The starting design was an 81-residue minibinder that laid its second and third helices, and the loop after them, across the strands and adjoining loops of its target, a DUF1579 domain-containing protein from Pseudomonadota. All the complexes described here were modelled, and the binding outcomes drawn from them are predictions, not measurements.

Target sequence: MKNFILMLVLTLSFPVLSQQQPVNVCRQDPHFKDWDFWIGNWDVYDNTSGKKAGTNLIIKTEDGCTIKEHWTNGIGGKGFSMNYYNPLSQKWRQIWVSGPGYLIDYQGGLNASGAMVLEGHIEYYGTGVKQPFRGTWSQYKNGDVRQFFEVKTKEGVWTVWFDGRYTRRSTP

Starting binder sequence: STLKELLRRLLDAMRRGDEIGVANVMQEAIDNLPEKGRRLIMALAGDYMGHFPSAPSVNEDDLKEFLSDPEVRDLIEQLRR

Predicted structure:
Amino acid sequence: MKNFILMLVLTLSFPVLSQQQPVNVCRQDPHFKDWDFWIGNWDVYDNTSGKKAGTNLIIKTEDGCTIKEHWTNGIGGKGFSMNYYNPLSQKWRQIWVSGPGYLIDYQGGLNASGAMVLEGHIEYYGTGVKQPFRGTWSQYKNGDVRQFFEVKTKEGVWTVWFDGRYTRRSTP
Amino acid sequence: STLKELLRRLLDAMRRGDEIGVANVMQEAIDNLPEKGRRLIMALAGDYMGHFPSAPSVNEDDLKEFLSDPEVRDLIEQLRR
């Protein structure tokens, strides 16, 4: 009887330990890491001119569920994006907002080459026009990032909006 | 020309601090100008909007062609101030 009671107490003592690690899907599903190559504190250059376009701080927040972008251009103008993977749709989404002119809202995911490809629209507040818009983020061998933006004309032709190179900043 | 009309509207919008007007000119340039005219408008408007990586630059040969028209040159000079 004494040994049976001791074993029963030991089994009753452990049920809480197995339930102290709730599943965080944002940390466990590998798709939440698809865009991690973009995380960093960056100087951004225009590939066409070689001129500095600005700086971009890309941080992962909300326990791995969100990537936030804090853009600053060459004259101190600012922009913001919120980025997330939706495991229900299996797509990434970015919403870019900055000033009163327009927004960009687009979705997608990694292509076969490992580039992040989002498609959607730029939407102009003044005209109400929506133009098809595509963004592609890809990696150079050294870990630099290319950001390639395209917009579709009303004739249906994709044309370049921005072609940029991210290089890591030294600490400010 | 469509380019001259858009340059004049861009200058007027910038002088008034009309960010919506600048964005409208950018949208119309994408839809209505050949690529080199679009690049010119986007380069002149890009830093003003403050929410993009810088607009694509205009190559030197295209810029020289634009500056050969005195009215276009005058508008560009005013916009770059």

Along binder helix 2, Glu19 and Ala23 rested on the target's Pro100 and Gly101, and Gln27 lay against its Tyr124 and Val129. Further on, binder Ile30 fitted among target Gln131, Val151 and Trp161, and binder Asp31 hydrogen-bonded to Gln131 and the Lys154 backbone. From helix 3, Arg38 hydrogen-bonded to target Thr159 and the Val160 backbone, while Met42 leaned on Trp161. The binder loop then brought His51, Phe52 and Pro53 onto a largely aromatic target surface that included Trp71, Tyr102 and Phe162.

The first mutant changed binder isoleucine 30 to tyrosine, arginine 38 to glutamine and proline 53 to phenylalanine, and it was predicted to impair binding. It could not be placed reliably on the target, so its contacts were unknown. Larger rings at 30 and 53 may have crowded sites that were already filled, and glutamine may have been too short for arginine's hydrogen bonds, but these effects could not be separated.

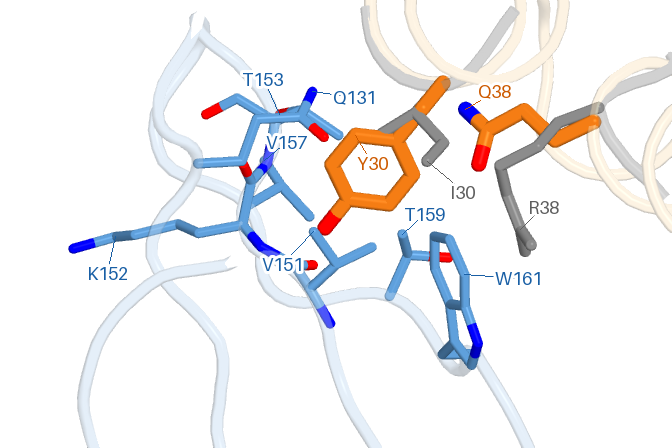
Isoleucine 30 to tyrosine and arginine 38 to glutamine, overlaid on the earlier pose, with old side chains gray, new ones orange and target residues, including Val151, Thr159 and Trp161, blue. Throughout, dashed lines are the polar contacts of just the one model drawn; the text goes by what most predictions agree on, which may be fewer bonds.

Mutating serine 57 to isoleucine, in the binder loop, was expected to reduce affinity. The serine had only grazed target Asp46, Thr48 and Ser49, and the mutant gave no trustworthy binding geometry. A branched hydrocarbon was plausibly a poor match for that polar patch.

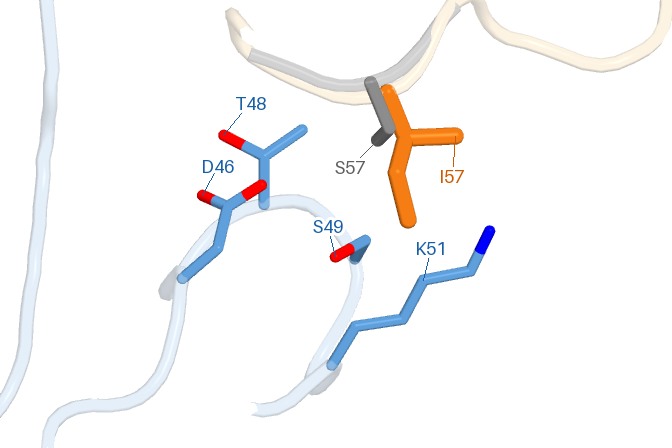
Serine 57 to isoleucine, overlaid on the earlier pose beside target Asp46, Thr48, Ser49 and Lys51.

With glutamine 27 to arginine, methionine 42 to glutamine and alanine 55 to isoleucine, predicted affinity fell. Again the binder's placement was uncertain. The mutations put a long, charged chain where Gln27 had met target Tyr124 and Val129, made a partner of target Trp161 polar, and added a greasy loop residue near target Asp46. Any of these could have contributed.

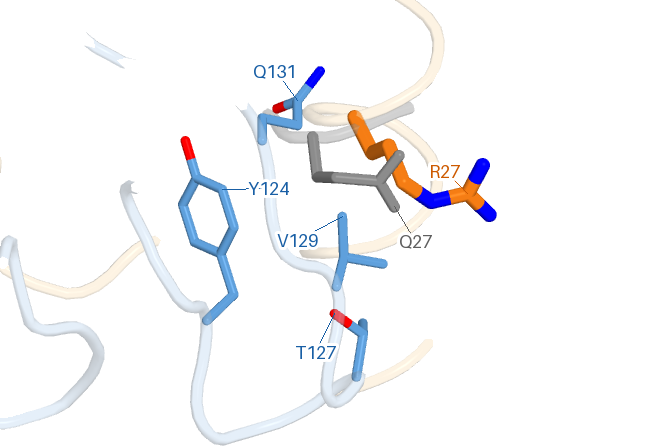
Glutamine 27 to arginine, with target Tyr124, Thr127, Val129 and Gln131.

Changing glutamine 27 to proline was predicted to improve binding greatly, and this became the working design. Proline kept the contacts with target Tyr124 and Val129, and its compact, nonpolar ring probably suited them better than a flexible amide. Proline usually strains a helix, so it may also have adjusted how helix 2 sat. Binder Met26 now reached Tyr124, and binder Arg39 gained a salt bridge to target Asp46 and contact with Thr48. In exchange, the loop's His51 and Pro56 loosened from target Tyr102 and Trp161, respectively.

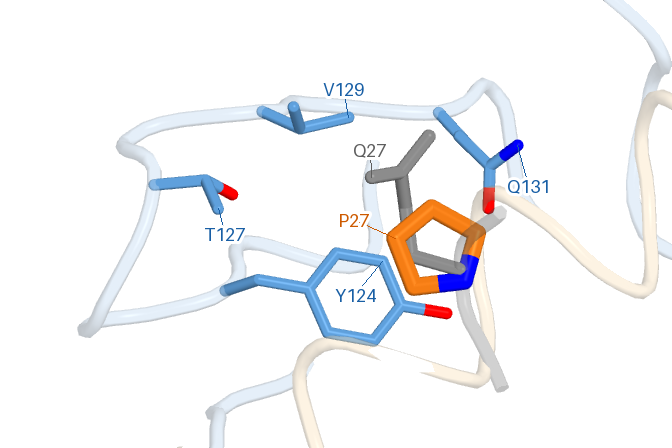
Glutamine 27 to proline, with target Tyr124, Thr127, Val129 and Gln131.

Aspartate 47 to serine, in helix 3, left predicted affinity about the same and was not kept. Either side chain merely brushed target Ile75, so the charge apparently did little there. A new hydrogen bond from binder Ser54 to target Gln147 brought no clear benefit.

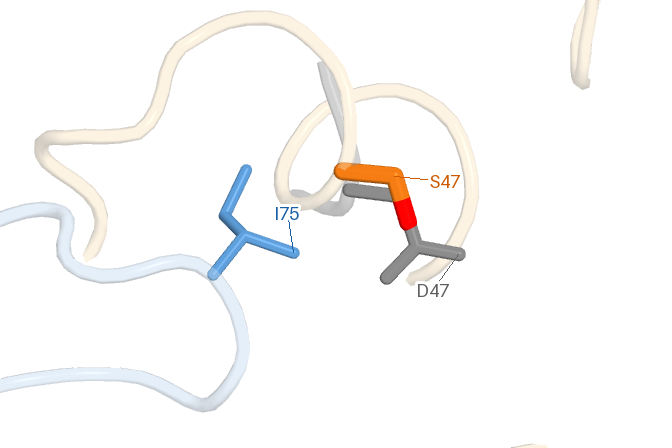
Aspartate 47 to serine, beside target Ile75.

When asparagine 59 to proline was paired with glutamate 60 to aspartate, the modelled interface improved, and both were carried forward. Neither original residue, at the junction of the loop and helix 4, had held a lasting contact. Now Pro59 rested on target Thr48 and Ser49 and Asp60 formed a salt bridge with target Lys51, although binder Arg38 lost its bond to the target's Val160 backbone. Proline may have stiffened the junction and helped aim the shorter acid, but neither mutation was tested alone.

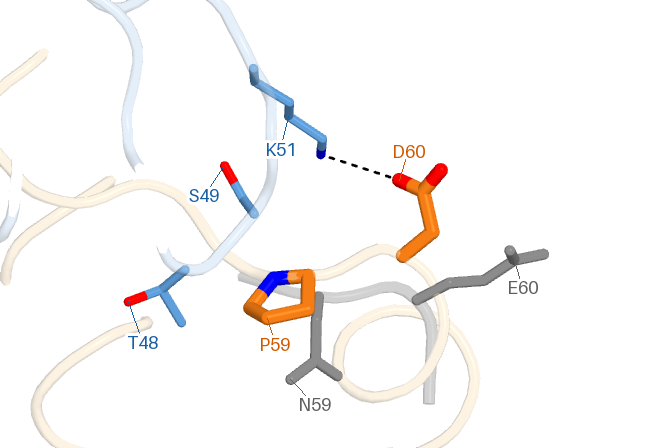
Asparagine 59 to proline and glutamate 60 to aspartate, with target Thr48, Ser49 and Lys51.

Phenylalanine 52 to histidine made little difference to predicted binding, and the working design kept phenylalanine. At this stage that loop residue only skimmed target Trp71, Trp96 and Tyr102. Histidine lay against Tyr102 and made a backbone hydrogen bond to Trp71, and binder Met26 also reached Tyr102. These gains may simply have offset the cost of burying a more polar ring.

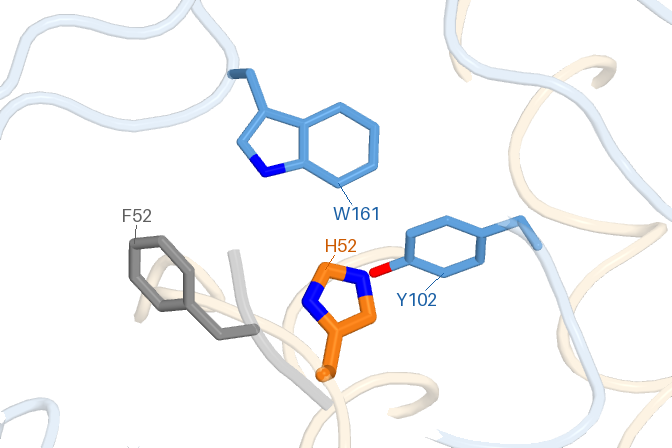
Phenylalanine 52 to histidine near target Tyr102 and Trp161, with the old binder overlaid on the new pose.

The next mutant combined isoleucine 30 to valine, histidine 51 to serine and proline 56 to alanine. It was expected to enhance affinity and became the working design. Valine retained isoleucine's contacts with target Gln131, Val151 and Trp161 and added Thr153. In the loop, Ser51 gave up histidine's bond to the target's Lys78 backbone and drew back from its Ser98 and Gly99, while position 56 stayed marginal. Elsewhere, binder Pro27 gained a backbone hydrogen bond to Gln131, and binder Arg38 recovered its bond to Val160. Smaller side chains perhaps let the helices settle at the expense of some loop packing, though no single mutation could be credited.

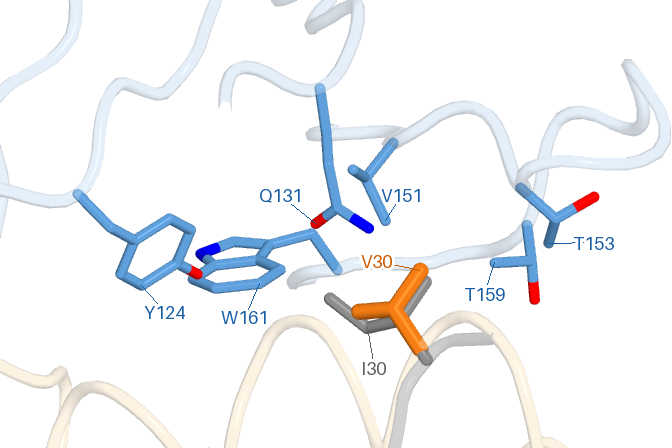
Isoleucine 30 to valine, among target Gln131, Val151, Thr153 and Trp161.

On combining aspartate 47 to serine, phenylalanine 52 to histidine and serine 57 to asparagine, predicted affinity fell sharply. In the working design, Phe52 now sat against target Tyr102, and Ser57 made a backbone hydrogen bond to target Asp46, bonded to Ser49 and touched Lys51. In the mutant, Ser47 and His52 had no stable partners, and Asn57 rested on target Thr48 instead. The whole binder shifted, parting its Val30 from target Trp161, which suggested that the loop helped to position the helices.

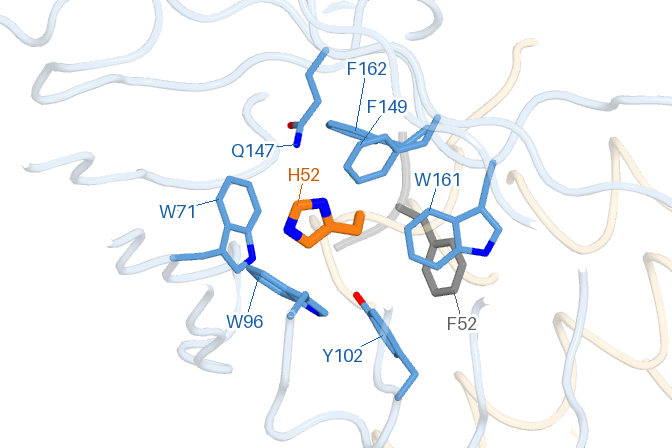
Phenylalanine 52 to histidine near target Trp71, Trp96, Tyr102 and Trp161, with the old binder overlaid on the new pose.

Aspartate 61 to glutamate left the modelled interface essentially unchanged and was not adopted. This helix 4 position engaged the target with neither acid, so the extra reach apparently found nothing to use.

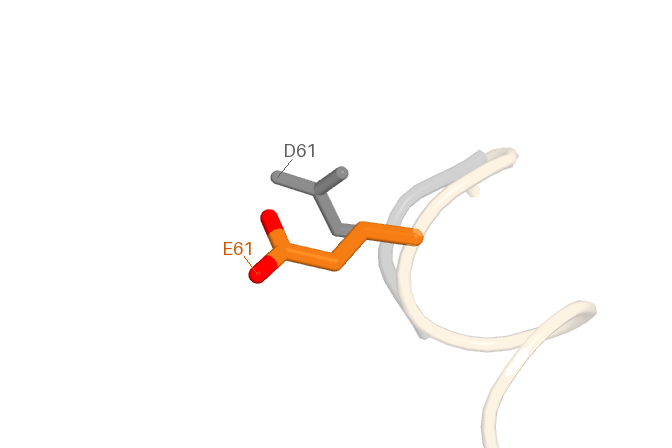
Aspartate 61 to glutamate, with no target residue near enough to show.

Proline 27 to tryptophan was predicted to impair binding severely. The indole still touched target Tyr124, Val129 and Gln131, but the backbone hydrogen bond to Gln131 disappeared. Its binder neighbours suffered too, with Met26 leaving Tyr124 for target Tyr102 and Val30 losing target Thr153. The large ring probably kept helix 2 from seating as it had, implying that size and shape mattered here more than hydrophobicity alone.

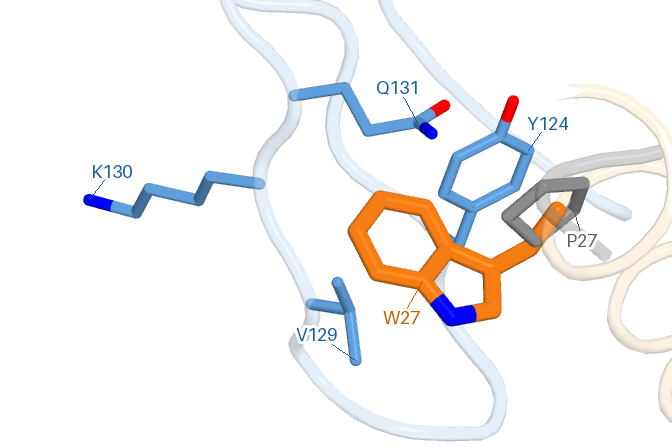
Proline 27 to tryptophan, with target Tyr124, Val129, Lys130 and Gln131.

With phenylalanine 52 to histidine and serine 57 to asparagine together, the modelled interface deteriorated. Position 52 traded target Tyr102 for Trp96, and Asn57 lost serine's hydrogen bonds to target Asp46 and Ser49. Binder Ala56 picked up Ser49 and Lys51 instead, as though the loop had slipped, and binder Gly46 lost its backbone bond to target Asn73.

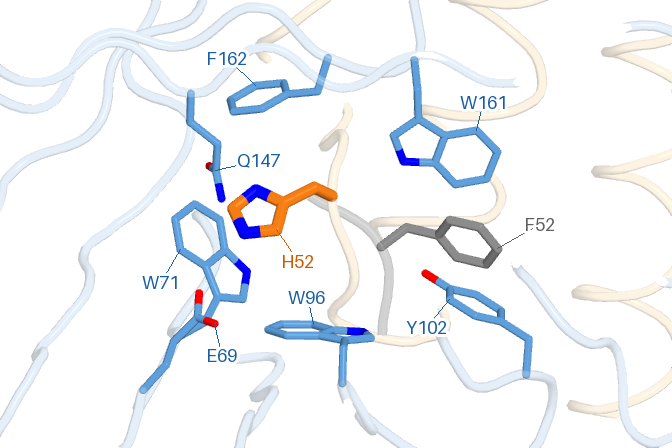
Phenylalanine 52 to histidine, with target Trp71, Trp96, Tyr102 and Trp161.

Shortening methionine 26 to alanine had no appreciable effect on predicted affinity, and methionine stayed. Alanine still met target Tyr124, and nearby on helix 2, Ile20 and Asn24 gained contacts around target Tyr125, while the binder's Gly46 lost its bond to Asn73. The long side chain therefore seemed dispensable.

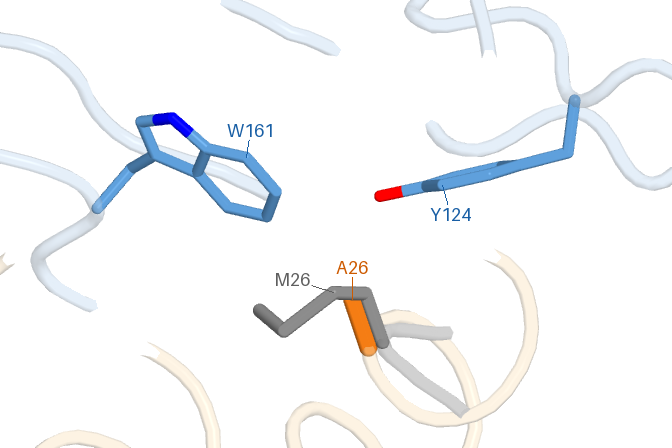
Methionine 26 to alanine, with target Tyr124 and Trp161.

A mutant carrying glutamate 19 to aspartate, aspartate 47 to serine and phenylalanine 52 to histidine was expected to reduce affinity. The local contacts did not explain this: Asp19 still lay on target Pro100, Ser47 remained peripheral, and His52 even hydrogen-bonded to target Tyr102 and touched Trp161. The cost may have arisen elsewhere, since binder Gly46 and Ser57 lost their hydrogen bonds to the target.

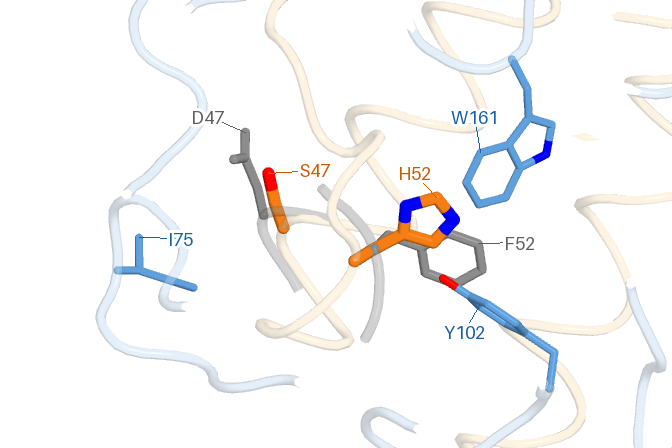
Phenylalanine 52 to histidine and aspartate 47 to serine, with target Ile75, Tyr102 and Trp161.

After aspartate 31 to alanine, in helix 2, predicted affinity fell. The aspartate had lain against target Lys154 and accepted a hydrogen bond from its backbone, which a methyl group cannot do. Alanine kept only a glancing contact, and binder Arg38 also lost its bond to target Val160, so the carboxylate probably secured this end of the helix.

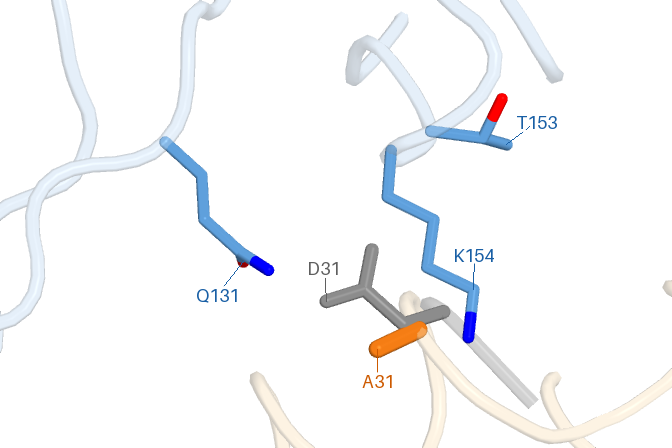
Aspartate 31 to alanine, with target Gln131, Thr153 and Lys154.

Pairing aspartate 47 to serine with phenylalanine 52 to histidine was predicted to impair binding. Ser47 stayed at the fringe near target Ile75, and His52 met target Tyr102 more loosely than phenylalanine had. Binder Arg39 lost its salt bridge to target Asp46, and binder Gly46 and Ser57 lost their backbone bonds. Each mutation had been neutral alone in an earlier working design, so either the pairing or the changed background presumably made the difference.

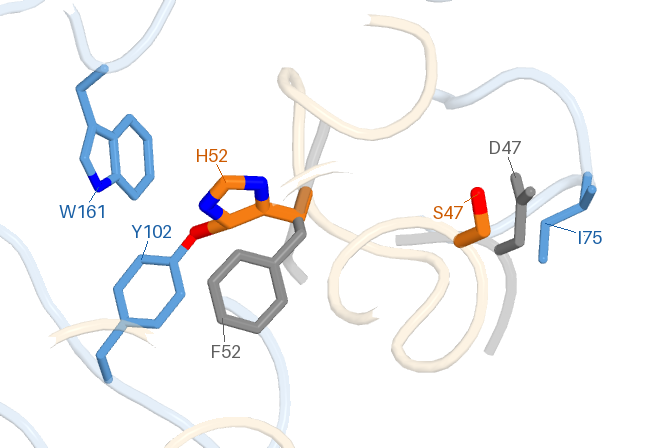
Phenylalanine 52 to histidine and aspartate 47 to serine, beside target Ile75, Tyr102 and Trp161.

When aspartate 47 to serine came with methionine 49 to leucine and serine 57 to asparagine, the modelled interface deteriorated. Position 47 remained marginal, and the loop's Leu49 lost methionine's faint contact with target Ile75 and Pro100. Asn57 touched target Asp46 and Phe162 without serine's hydrogen bonds, and binder Ala56 again took over Ser49 and Lys51. Bonds from binder Pro27, Arg38 and Gly46 also went. Asparagine may have been too large for serine's place, although it was never tested alone.

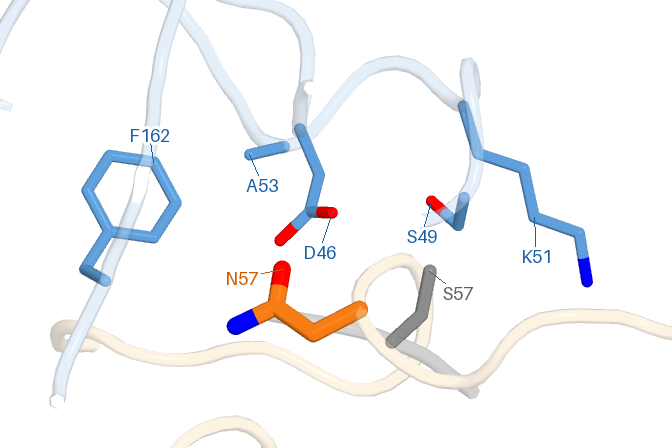
Serine 57 to asparagine, with target Asp46, Ser49, Lys51 and Phe162.

Tyrosine 48 to leucine in helix 3, with serine 54 to tryptophan in the loop, was expected to reduce affinity. Leucine lost tyrosine's light touch on target Ile75. Whereas Ser54 had just reached target Asn73, tryptophan nestled against target Tyr102, Trp161 and Phe162. However, binder Val30 came off Trp161, and binder Gly46 and Ser57 lost bonds to target Asn73 and Ser49. The new aromatic packing may have come at the expense of more useful contacts.

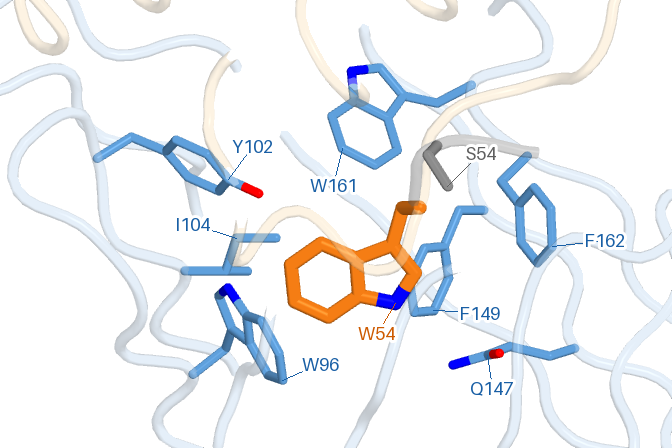
Serine 54 to tryptophan near target Tyr102, Trp161 and Phe162, with the old binder overlaid on the new pose.

The best design overall thus carried glutamine 27 to proline, isoleucine 30 to valine, histidine 51 to serine, proline 56 to alanine, asparagine 59 to proline and glutamate 60 to aspartate. It was predicted to bind far better than the starting design, and its interface was modelled with confidence.

Final binder sequence: STLKELLRRLLDAMRRGDEIGVANVMPEAVDNLPEKGRRLIMALAGDYMGSFPSAASVPDDDLKEFLSDPEVRDLIEQLRR

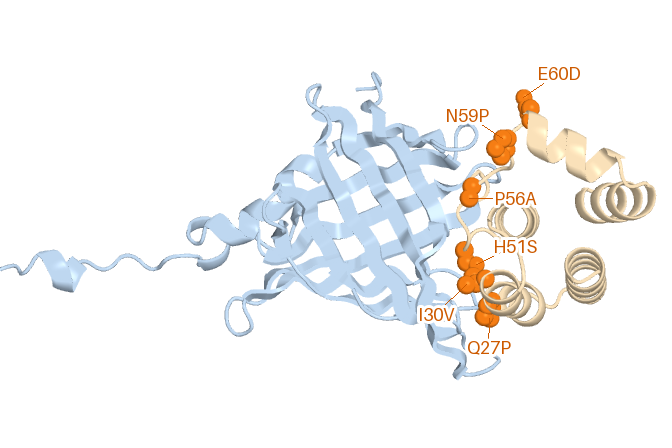
The final complex, with the target pale blue, the binder pale orange and the side chains that differ from the start as orange spheres.

For this target, the predictions favored compact, nonpolar side chains on binder helix 2. The clearest case was proline at 27, against target Tyr124 and Val129, while valine at 30, against Val151 and Trp161, was supported only as part of a combination. Binder Met42, Phe52 and Pro53 covered target Trp161, Tyr102 and Trp71, respectively. Around this packing, the models favored well-placed polar partners: aspartate at 31 for the target's Lys154 backbone, arginines at 38 and 39 for its Val160 backbone and Asp46, and a small serine at 57 for its Asp46 and Ser49. Proline and aspartate together at 59 and 60 extended the interface along target Thr48, Ser49 and Lys51.

Binder positions 26 and 61 tolerated the changes tried. The predictions argued against a bulky residue at 27, removing the acid at 31, enlarging Ser57, and combining histidine at 52 with changes at 47 or 57. They also cautioned against adding bulk to gain packing when it disturbed the hydrogen bonds along the edge of the interface.